# Designing a minibinder against trans-aconitate 2-methyltransferase

Our target is trans-aconitate 2-methyltransferase from Rhodobacterales.

Target sequence: MTRKFLDNVYDHIGKGIETFYDDWADTYEAEVGENGYVTPARCARALAAHLADKAAPVLDFGCGTGLSGKALRANGLTTLDGMDLSKEMLAKARAKNLYRSLHQIAADTPLPFETGTYSAIAAIGVIGPGAAPLDLFDTLLAKLAPSGLFVLSFNDHALEDPAYAAKVTACAEAGSMRVLEQEHGPHLPARNINSTAYLLEKL

Starting binder: MSYFWRRKKLSREEFRALAIEALEAIEEGGDGDRVARLLDEVFEQHPEFNFALSDVFYRYVKANDEEDRALAIAFLKVLIEEYS

Structure prediction before any mutation:
């Protein structure tokens, strides 16, 4: 599967960026499935351990193809909304039948929900270099009411920049939230990539 | 709180030049840190493509995986064509 796409990767160039990315995303998901990409499971477990009402509304922010939603549901969380920038990813997420609702968002527009709408927000594999900016951390945390939970991950590429770990430390020292879990562990073990999963509580 | 994602938006010409710079950096076989920075800048302009690609490109930079390198080259060529 991965070999066929990569053996002919240059044949995909003339089809435009949307088609190129969609073809790769199908290949990637097949390659990394449940057994190859473990950060969603690590984050979902942490969230489920601390969210007493498993039916409370949870936002899967940056849901992609829905691998994170699958992990959240596997851990008993039953009321999921998903948001992503990519209509192609949302189509794949919709096909999994994991979400109460799915919404396409734009990077430069206000988030389309009120503070306190969600008992928890997940941003799994969302914030980092080349991805959502670190300011998104503050934006998502601000959308939670006190006692709301925020679960997120930084992969090792992000953690090479000390600003990412420092953001968590600074927010905890400022008293805007507290750290319930922080666990470094596998991300894509077949590729020797790790991540740190954080479970935070809005104060 | 109006925008969760605010980055300096490059013009089409500026973005195309960034993609060309990234492609040239890869083809020259040069400094992995520079290649990583350029790829991060490309994704910052188009974060919708981050899923499935950023971890692969990070591995290419760290381990020089030939298949990951070929994917990065192809992705950049598609972008350069799109922004021509």
């Amino acid at each position: 599967m991965t070999r066929k796409f990569l053996d002919n990767v240059y044949d995909h160039i003339g089809k435009g960026i949307e088609t190129f990315y969609d073809d790769w995303a199908d290949t990637y998901e097949a390659e990394v499935g449940e057994n190859g990409y473990v950060t969603p499971a690590r984050c979902a477990r942490a969230l489920a351990a601390h969210l007493a009402d498993k039916a409370a509304p949870v936002l899967d922010f940056g849901c992609g193809t829905g691998l994170s939603g699958k992990a959240l549901r596997a851990n008993g969380l039953t009321t999921l909304d998903g948001m992503d920038l990519s209509k192609e990813m949302l189509a794949k997420a919709r096909a999994k039948n994991l979400y109460r609702s799915l919404h396409q968002i734009a990077a430069d527009t206000p988030l389309p929900f009120e503070t306190g709408t969600y008992s928890a927000i997940a941003a799994i594999g969302v914030i980092g270099p080349g991805a959502a900016p670190l300011d998104l951390f503050d934006t998502l945390l601000a959308k939670l009411a006190p006692s709301g939970l925020f679960v997120l991950s930084f992969n090792d590429h992000a953690l090479e920049d000390p600003a990412y770990a420092a953001k968590v430390t600074a927010c905890a020292e400022a008293g805007s939230m507290r750290v319930l879990e922080q666990e470094h562990g596998p991300h894509l073990p077949a590729r020797n990539i790790n991540s740190t999963a954080y479970l935070l509580e809005k104060l | 709180m109006s925008y969760f994602w605010r980055r300096k938006k490059l013009s089409r010409e500026e973005f195309r030049a960034l993609a060309i710079e990234a492609l040239e950096a890869i083809e020259e076989g040069g400094d992995g840190d520079r290649v990583a920075r350029l790829l991060d800048e490309v994704f910052e302009q188009h974060p919708e493509f981050n899923f499935a690609l950023s971890d692969v490109f990070y591995r290419y930079v760290k381990a020089n995986d030939e298949e990951d390198r070929a994917l990065a080259i192809a992705f950049l060529k598609v972008l350069i064509e799109e922004y021509s």

Every structure and effect we discuss is predicted, and none rests on a binding measurement.

## 1. Y3M/E82D

The Y3M/E82D substitutions are predicted to be roughly neutral for affinity. In the binder's N-terminal loop, Tyr3 rests on the target's Asp108 and Thr109, and methionine keeps only Asp108. In helix 4, the shorter Asp82 still touches the target's Ile17, hydrogen-bonds to its backbone and adds Gly16. These small shifts may offset each other. Our baseline, the best design so far, remains the starting binder.

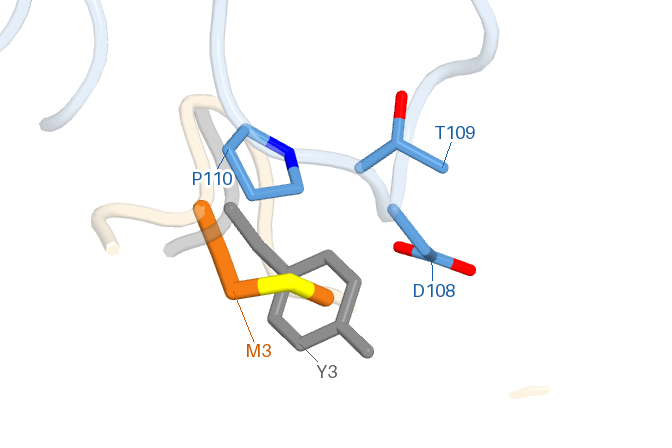
Y3M beside the target's Asp108, Thr109 and Pro110, with the old side chain gray, the new one orange and target residues blue. In every panel, a dashed line is a polar contact in that particular model; only those that persist from model to model count as bonds in the text.

## 2. R7K/A74Y/E82K

In the R7K/A74Y/E82K mutant, the predicted hold on the target is weaker, and no reliable binding arrangement emerges. The binder's Arg7 has no lasting contact to lose. Ala74, however, sits among the target's Val9, Tyr10, Ile13 and Phe20, where tyrosine may be too bulky, and Lys82 reverses a charge beside the target's Ile17. Either could be responsible.

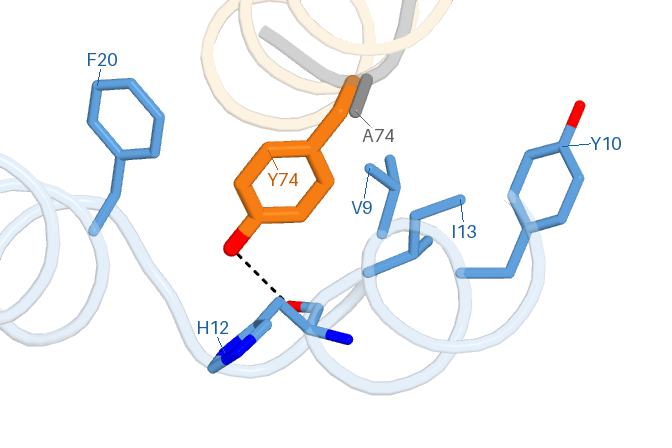
A74Y with the target's Val9, Tyr10, His12, Ile13 and Phe20.

## 3. F4T/F43R

If we introduce F4T/F43R, we expect looser binding. The binder's Phe4 occupies a largely hydrophobic pocket that includes the target's Phe61, Ile105, Leu111 and Leu136. Small, polar threonine leaves it empty, and the nearby salt bridge from binder Lys9 to target Asp108 also goes. In helix 2, Arg43 keeps the contact with target Gly130 and adds a hydrogen bond to the Pro129 backbone, so the vacated pocket is the likelier culprit.

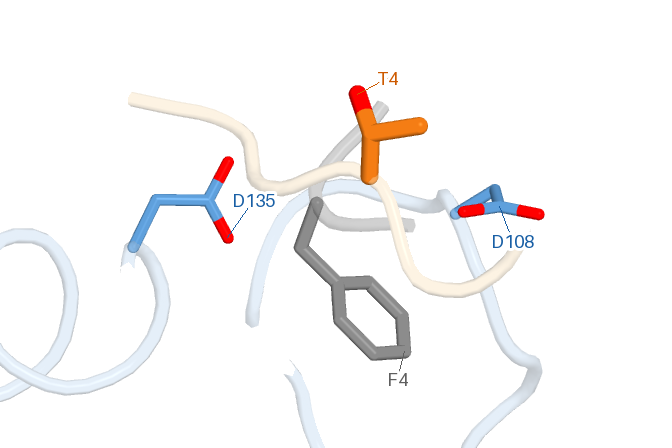
F4T near the target's Asp108 and Asp135, with the old binder superimposed on the new pose.

## 4. Y3F/R59T

Y3F/R59T may leave the binder about as potent at binding as the baseline. In helix 3, threonine removes a positive charge beside the target's Arg191, which should help, though it gives up contact with Ile193. Meanwhile, the binder's Phe3 shifts to make a backbone hydrogen bond with target Thr139, and its neighbor Phe4 loses part of its pocket. A gain and a loss could be cancelling, and we keep neither mutation.

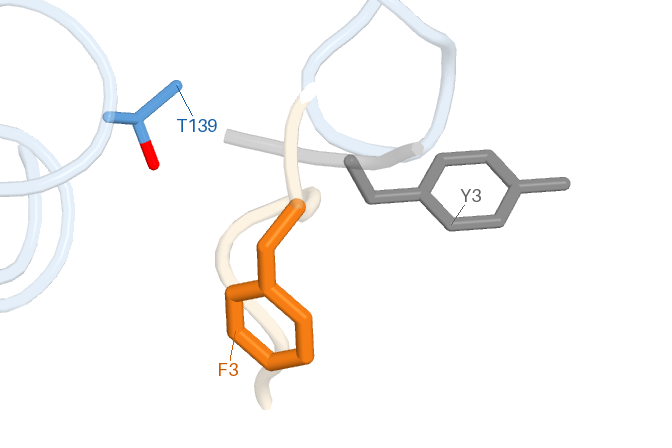
Y3F with the target's Thr139, the old binder overlaid on the new pose.

## 5. F51L/E82K

The F51L/E82K substitutions reduce predicted affinity, and the binder cannot be placed with confidence. Phe51, in helix 3, normally lies against the target's Tyr28 and Met89, a space leucine may fill less well. But notice that E82K also appeared in mutant 2, which likewise lacked a dependable pose. We cannot pin this on the missing ring.

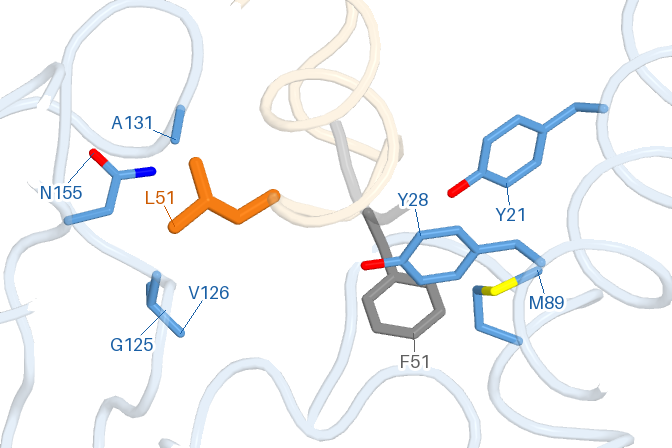
F51L, with the mutant placed on the earlier pose, among the target's Tyr21, Tyr28, Met89, Gly125, Val126, Ala131 and Asn155.

## 6. E48D/K77F/E81I

In the E48D/K77F/E81I mutant, the modelled grip is weaker. The binder's Glu48 lies against target Leu85, whereas aspartate moves to Ser86 and sits near the like charge of Glu88. Binder Phe51 also slips off target Tyr28. In helix 4, the new Phe77 and Ile81 only graze the target's Ile13. We seem to have added repulsion, along with hydrophobic surface that finds little to cover.

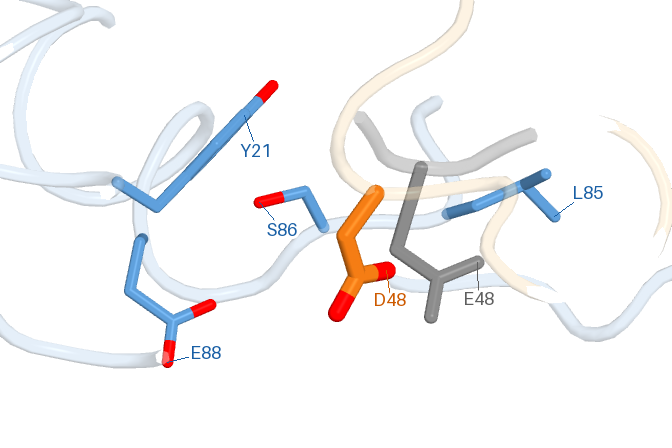
E48D with the target's Tyr21, Leu85, Ser86 and Glu88.

## 7. E44D/F49Y

If we introduce E44D/F49Y, the prediction is tighter binding. Tyr49, in helix 3, keeps the old ring's contacts with the target's Ile17 and Tyr21, while Asp44, in helix 2, draws back from Gly130. Neither obviously explains the gain. Nearby, though, binder Asn50 now lies against target Gly130, and Ala52 settles onto target Tyr21, taking over the backbone hydrogen bond from Phe51. Helix 3 may simply sit better. Both mutations enter the baseline.

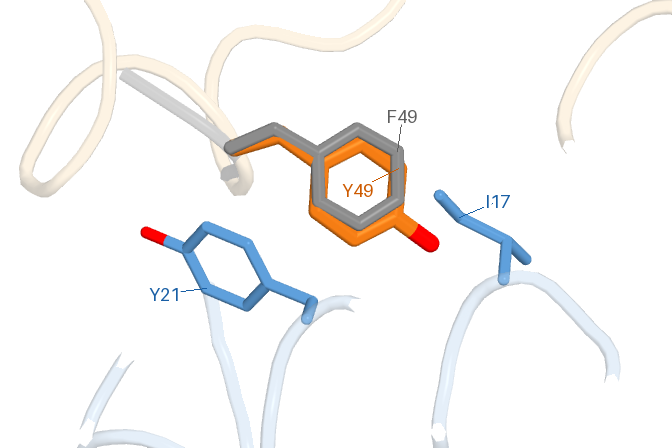
F49Y with the target's Ile17 and Tyr21.

## 8. Y49H/F75H

Y49H/F75H may render the binder far less potent at binding than the baseline, and it yields no convincing pose. The binder's Tyr49 and Phe75 both touch the target's Ile17, with Tyr49 also covering Tyr21 and Phe75 covering Phe20. Histidine is aromatic too, but smaller and much more polar, so it is probably a poor partner for this greasy surface.

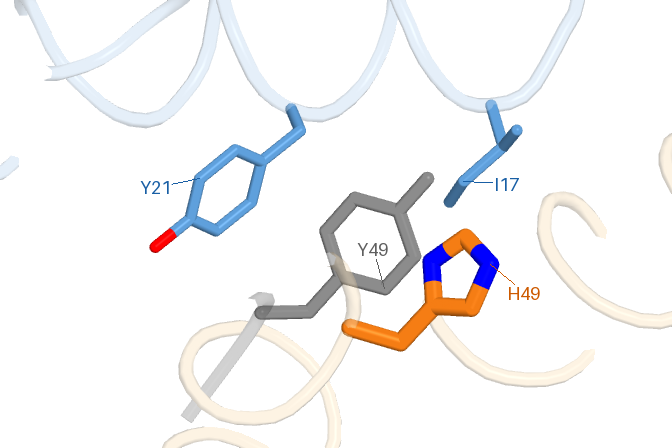
Y49H beside the target's Ile17 and Tyr21, with the mutant superimposed on the earlier pose.

## 9. V56I/Y58F

The V56I/Y58F substitutions lower the computed affinity. Both lie in helix 3, where Ile56 touches the target's Trp24 just as valine does. Removing the Tyr58 hydroxyl, however, costs the hydrogen bond to target Glu160, and the ring keeps only His157. The binder's Ala52 also leaves target Tyr21. This polar edge may favor tyrosine, although the larger residue at 56 could share the blame.

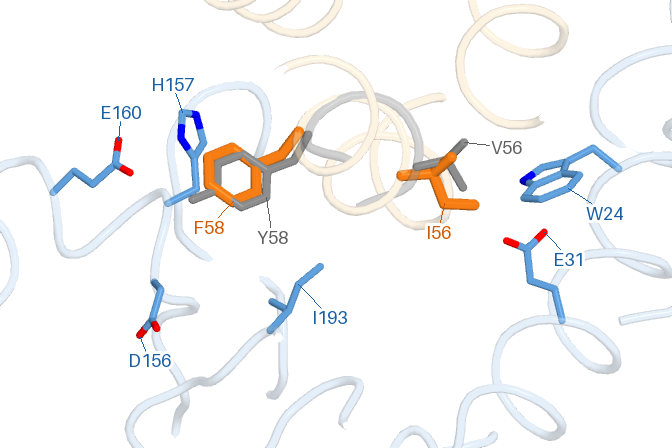
V56I/Y58F with the target's Trp24, Glu31, Asp156, His157, Glu160 and Ile193.

## 10. V56P/K62R/A74I

In the V56P/K62R/A74I mutant, the predicted hold is stronger, and the contacts explain this poorly. Pro56 only brushes the target's Trp24, Arg62 drops lysine's salt bridge to Glu160, and binder Tyr58 loses its hydrogen bond to that same glutamate. So that bond appears dispensable here.

The gain may come from helix 4, where Ile74 offers more hydrophobic surface to the target's Val9 and Phe20, though it leaves Tyr10 and Ile13. Binder Glu67 and Ala70 also pack against target Arg3 and Leu6, respectively. We carry all three mutations forward.

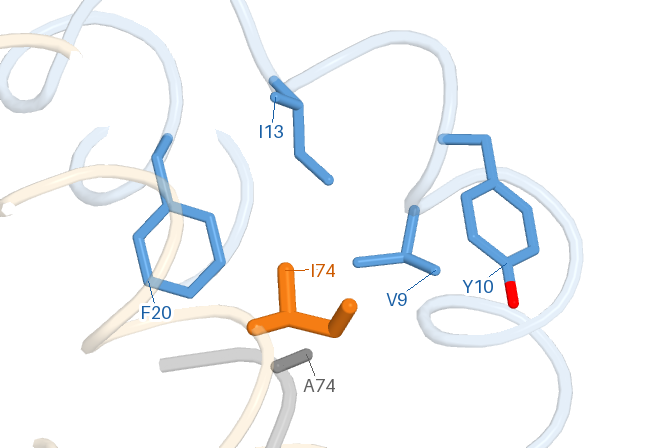
A74I with the target's Val9, Tyr10, Ile13 and Phe20.

## 11. Y3F/Y49Q/D55E

If we introduce Y3F/Y49Q/D55E, we expect much looser binding. The binder's Gln49 finds a hydrogen bond to target Ser86 but abandons Ile17, and binder Ala52 loses its backbone bond to target Tyr21. Glu55, in helix 3, hydrogen-bonds to the target's Asn155 and His187, while Phe3 swings toward Leu111 and Leu136 in the Phe4 pocket. The new polar contacts apparently cannot compensate, and as in mutant 8, losing the large ring at 49 is a suspect.

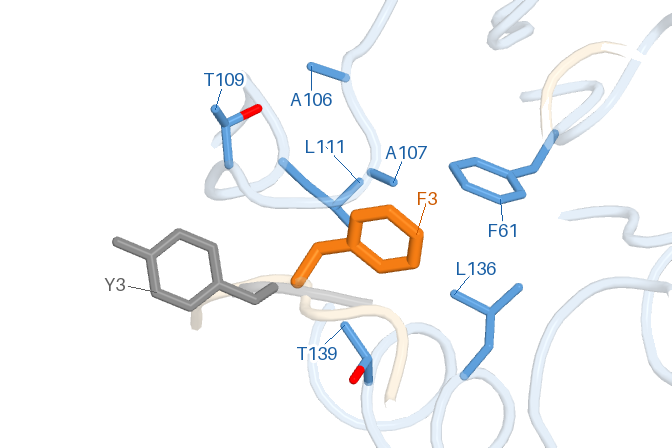
Y3F with the target's Phe61, Ala106, Ala107, Thr109, Leu111, Leu136 and Thr139.

## 12. A36D/L53F

A36D/L53F may make the binder far less potent at binding than the baseline. Leu53, in helix 3, fits against the target's Tyr21 and Trp24. Phenylalanine reaches Phe20 as well, but the adjacent binder residue, Ala52, loses its backbone bond to Tyr21, as though the ring wedges the helix away. In helix 2, Asp36 gains a hydrogen bond to target His157 while approaching the like charge of Glu160.

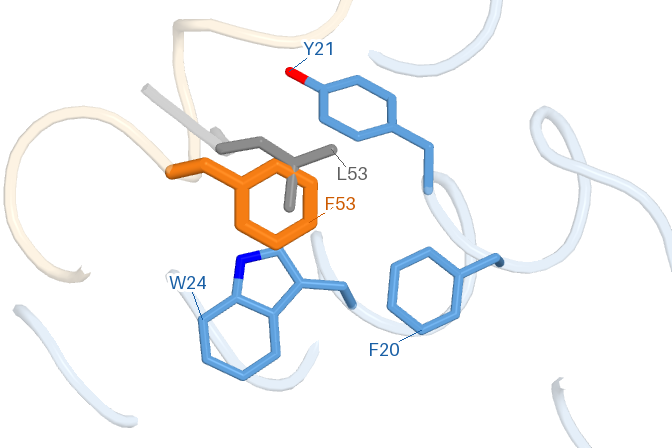
L53F with the target's Phe20, Tyr21 and Trp24.

## 13. L53F/P56A

The L53F/P56A substitutions reduce predicted affinity. Again the binder's Phe53 extends to target Phe20, and again the bond from Ala52 to target Tyr21 disappears. Ala56 gives up proline's light touch on target Trp24. Since the loss recurs without Asp36, crowding at 53 becomes more plausible.

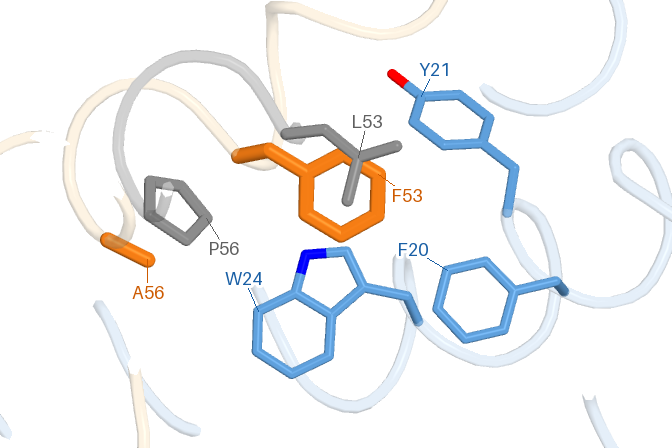
L53F/P56A with the target's Phe20, Tyr21 and Trp24.

## 14. S2G/Y3F/L53F

In the S2G/Y3F/L53F mutant, the computed hold is much weaker. The binder's Gly2 loosens serine's contact with target Pro110, and Phe3 again turns toward Leu111 and Leu136. Binder Glu67 loses its salt bridge to target Arg3. With Phe53, the Ala52 backbone bond is missing once more. We never see L53F alone, but its record across different partners suggests that leucine is the better fit.

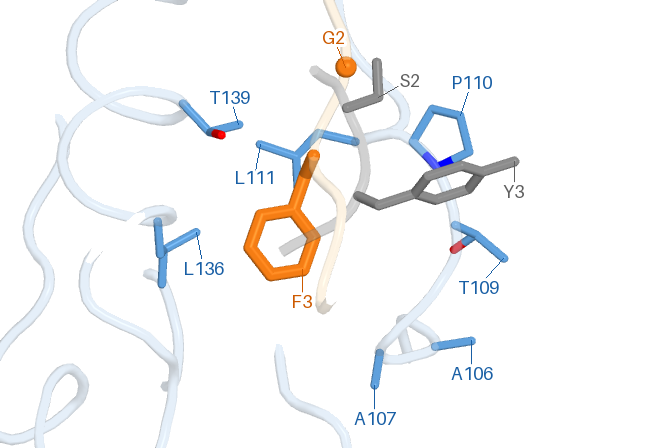
S2G/Y3F with the target's Ala106, Ala107, Thr109, Pro110, Leu111, Leu136 and Thr139.

## 15. P47R/F75I

If we introduce P47R/F75I, the prediction is far looser binding, with no trustworthy pose. Pro47 sits at the start of helix 3 against the target's Leu85, and arginine replaces its compact ring with a long, charged chain. Ile75 stays hydrophobic but may not cover the target's Ile17 and Phe20 as phenylalanine does. Together with mutant 8, this hints that Phe75 matters.

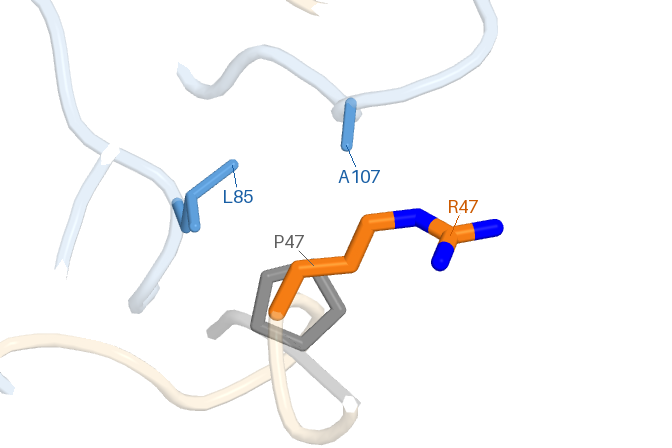
P47R with the target's Leu85 and Ala107.

## 16. F43L/R59S

F43L/R59S may render the binder far more potent at binding than the baseline. Ser59 keeps contact with the target's Arg191 without the charge repulsion. Leu43 packs against target Gly130, which phenylalanine only skims in the baseline. Helix 2 seems to settle, as binder Asp44 hydrogen-bonds to the Gly130 backbone and Asp40 meets target His157. Binder Arg7 also reaches target Pro133.

Mutant 4 removed the same charge without a net gain, so that relief may not be the whole story. We keep both mutations.

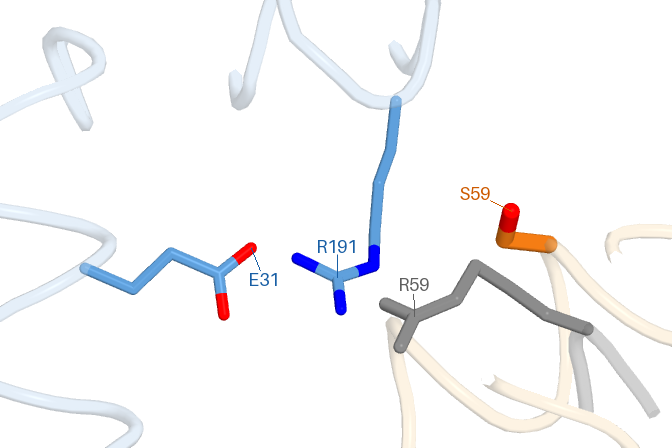
R59S with the target's Glu31 and Arg191.

## What this target wants

Mutant 16 is our best design, carrying F43L/E44D/F49Y/V56P/R59S/K62R/A74I. Its interface is confidently modelled, and its predicted binding is far better than at the start.

Final binder: MSYFWRRKKLSREEFRALAIEALEAIEEGGDGDRVARLLDEVLDQHPEYNFALSDPFYSYVRANDEEDRALAIIFLKVLIEEYS

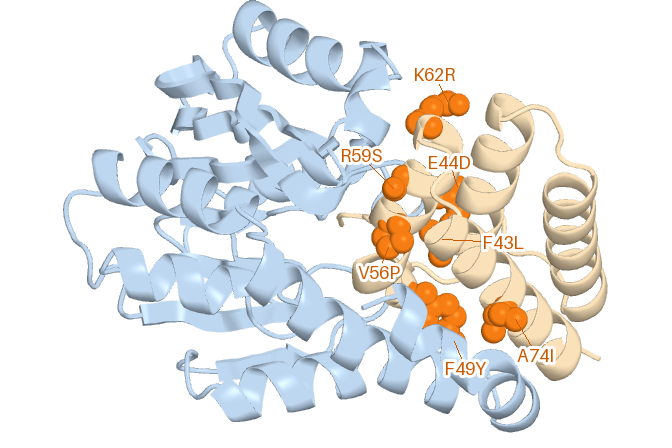
The final complex, with the target pale blue, the binder pale orange and side chains that differ from the start as orange spheres.

Because mutations always came in groups, our lessons about single positions are inferences. The predictions favor a hydrophobic core: binder Phe4 in the pocket around target Phe61 and Leu111, and binder Tyr49, Leu53, Ile74 and Phe75 across the target's Val9, Ile17, Phe20, Tyr21 and Trp24. They favor large rings at 4, 49 and 75, and medium aliphatic side chains at 53 and 74. The binder's Pro47 and Phe51 are worth keeping against target Leu85 and Tyr28, as is the Ala52 backbone bond to Tyr21.

Around that core, they favor binder Leu43 and Asp44 beside target Gly130, proline at 56, and a small, neutral residue at 59 facing target Arg191. In the final model, binder Tyr58 and Arg62 both engage target Glu160.

What should we avoid? The predictions lean against polar replacements for the core rings, aromatic bulk at 53 or 74, lysine at 82, and acids that approach the target's Glu88 or Glu160.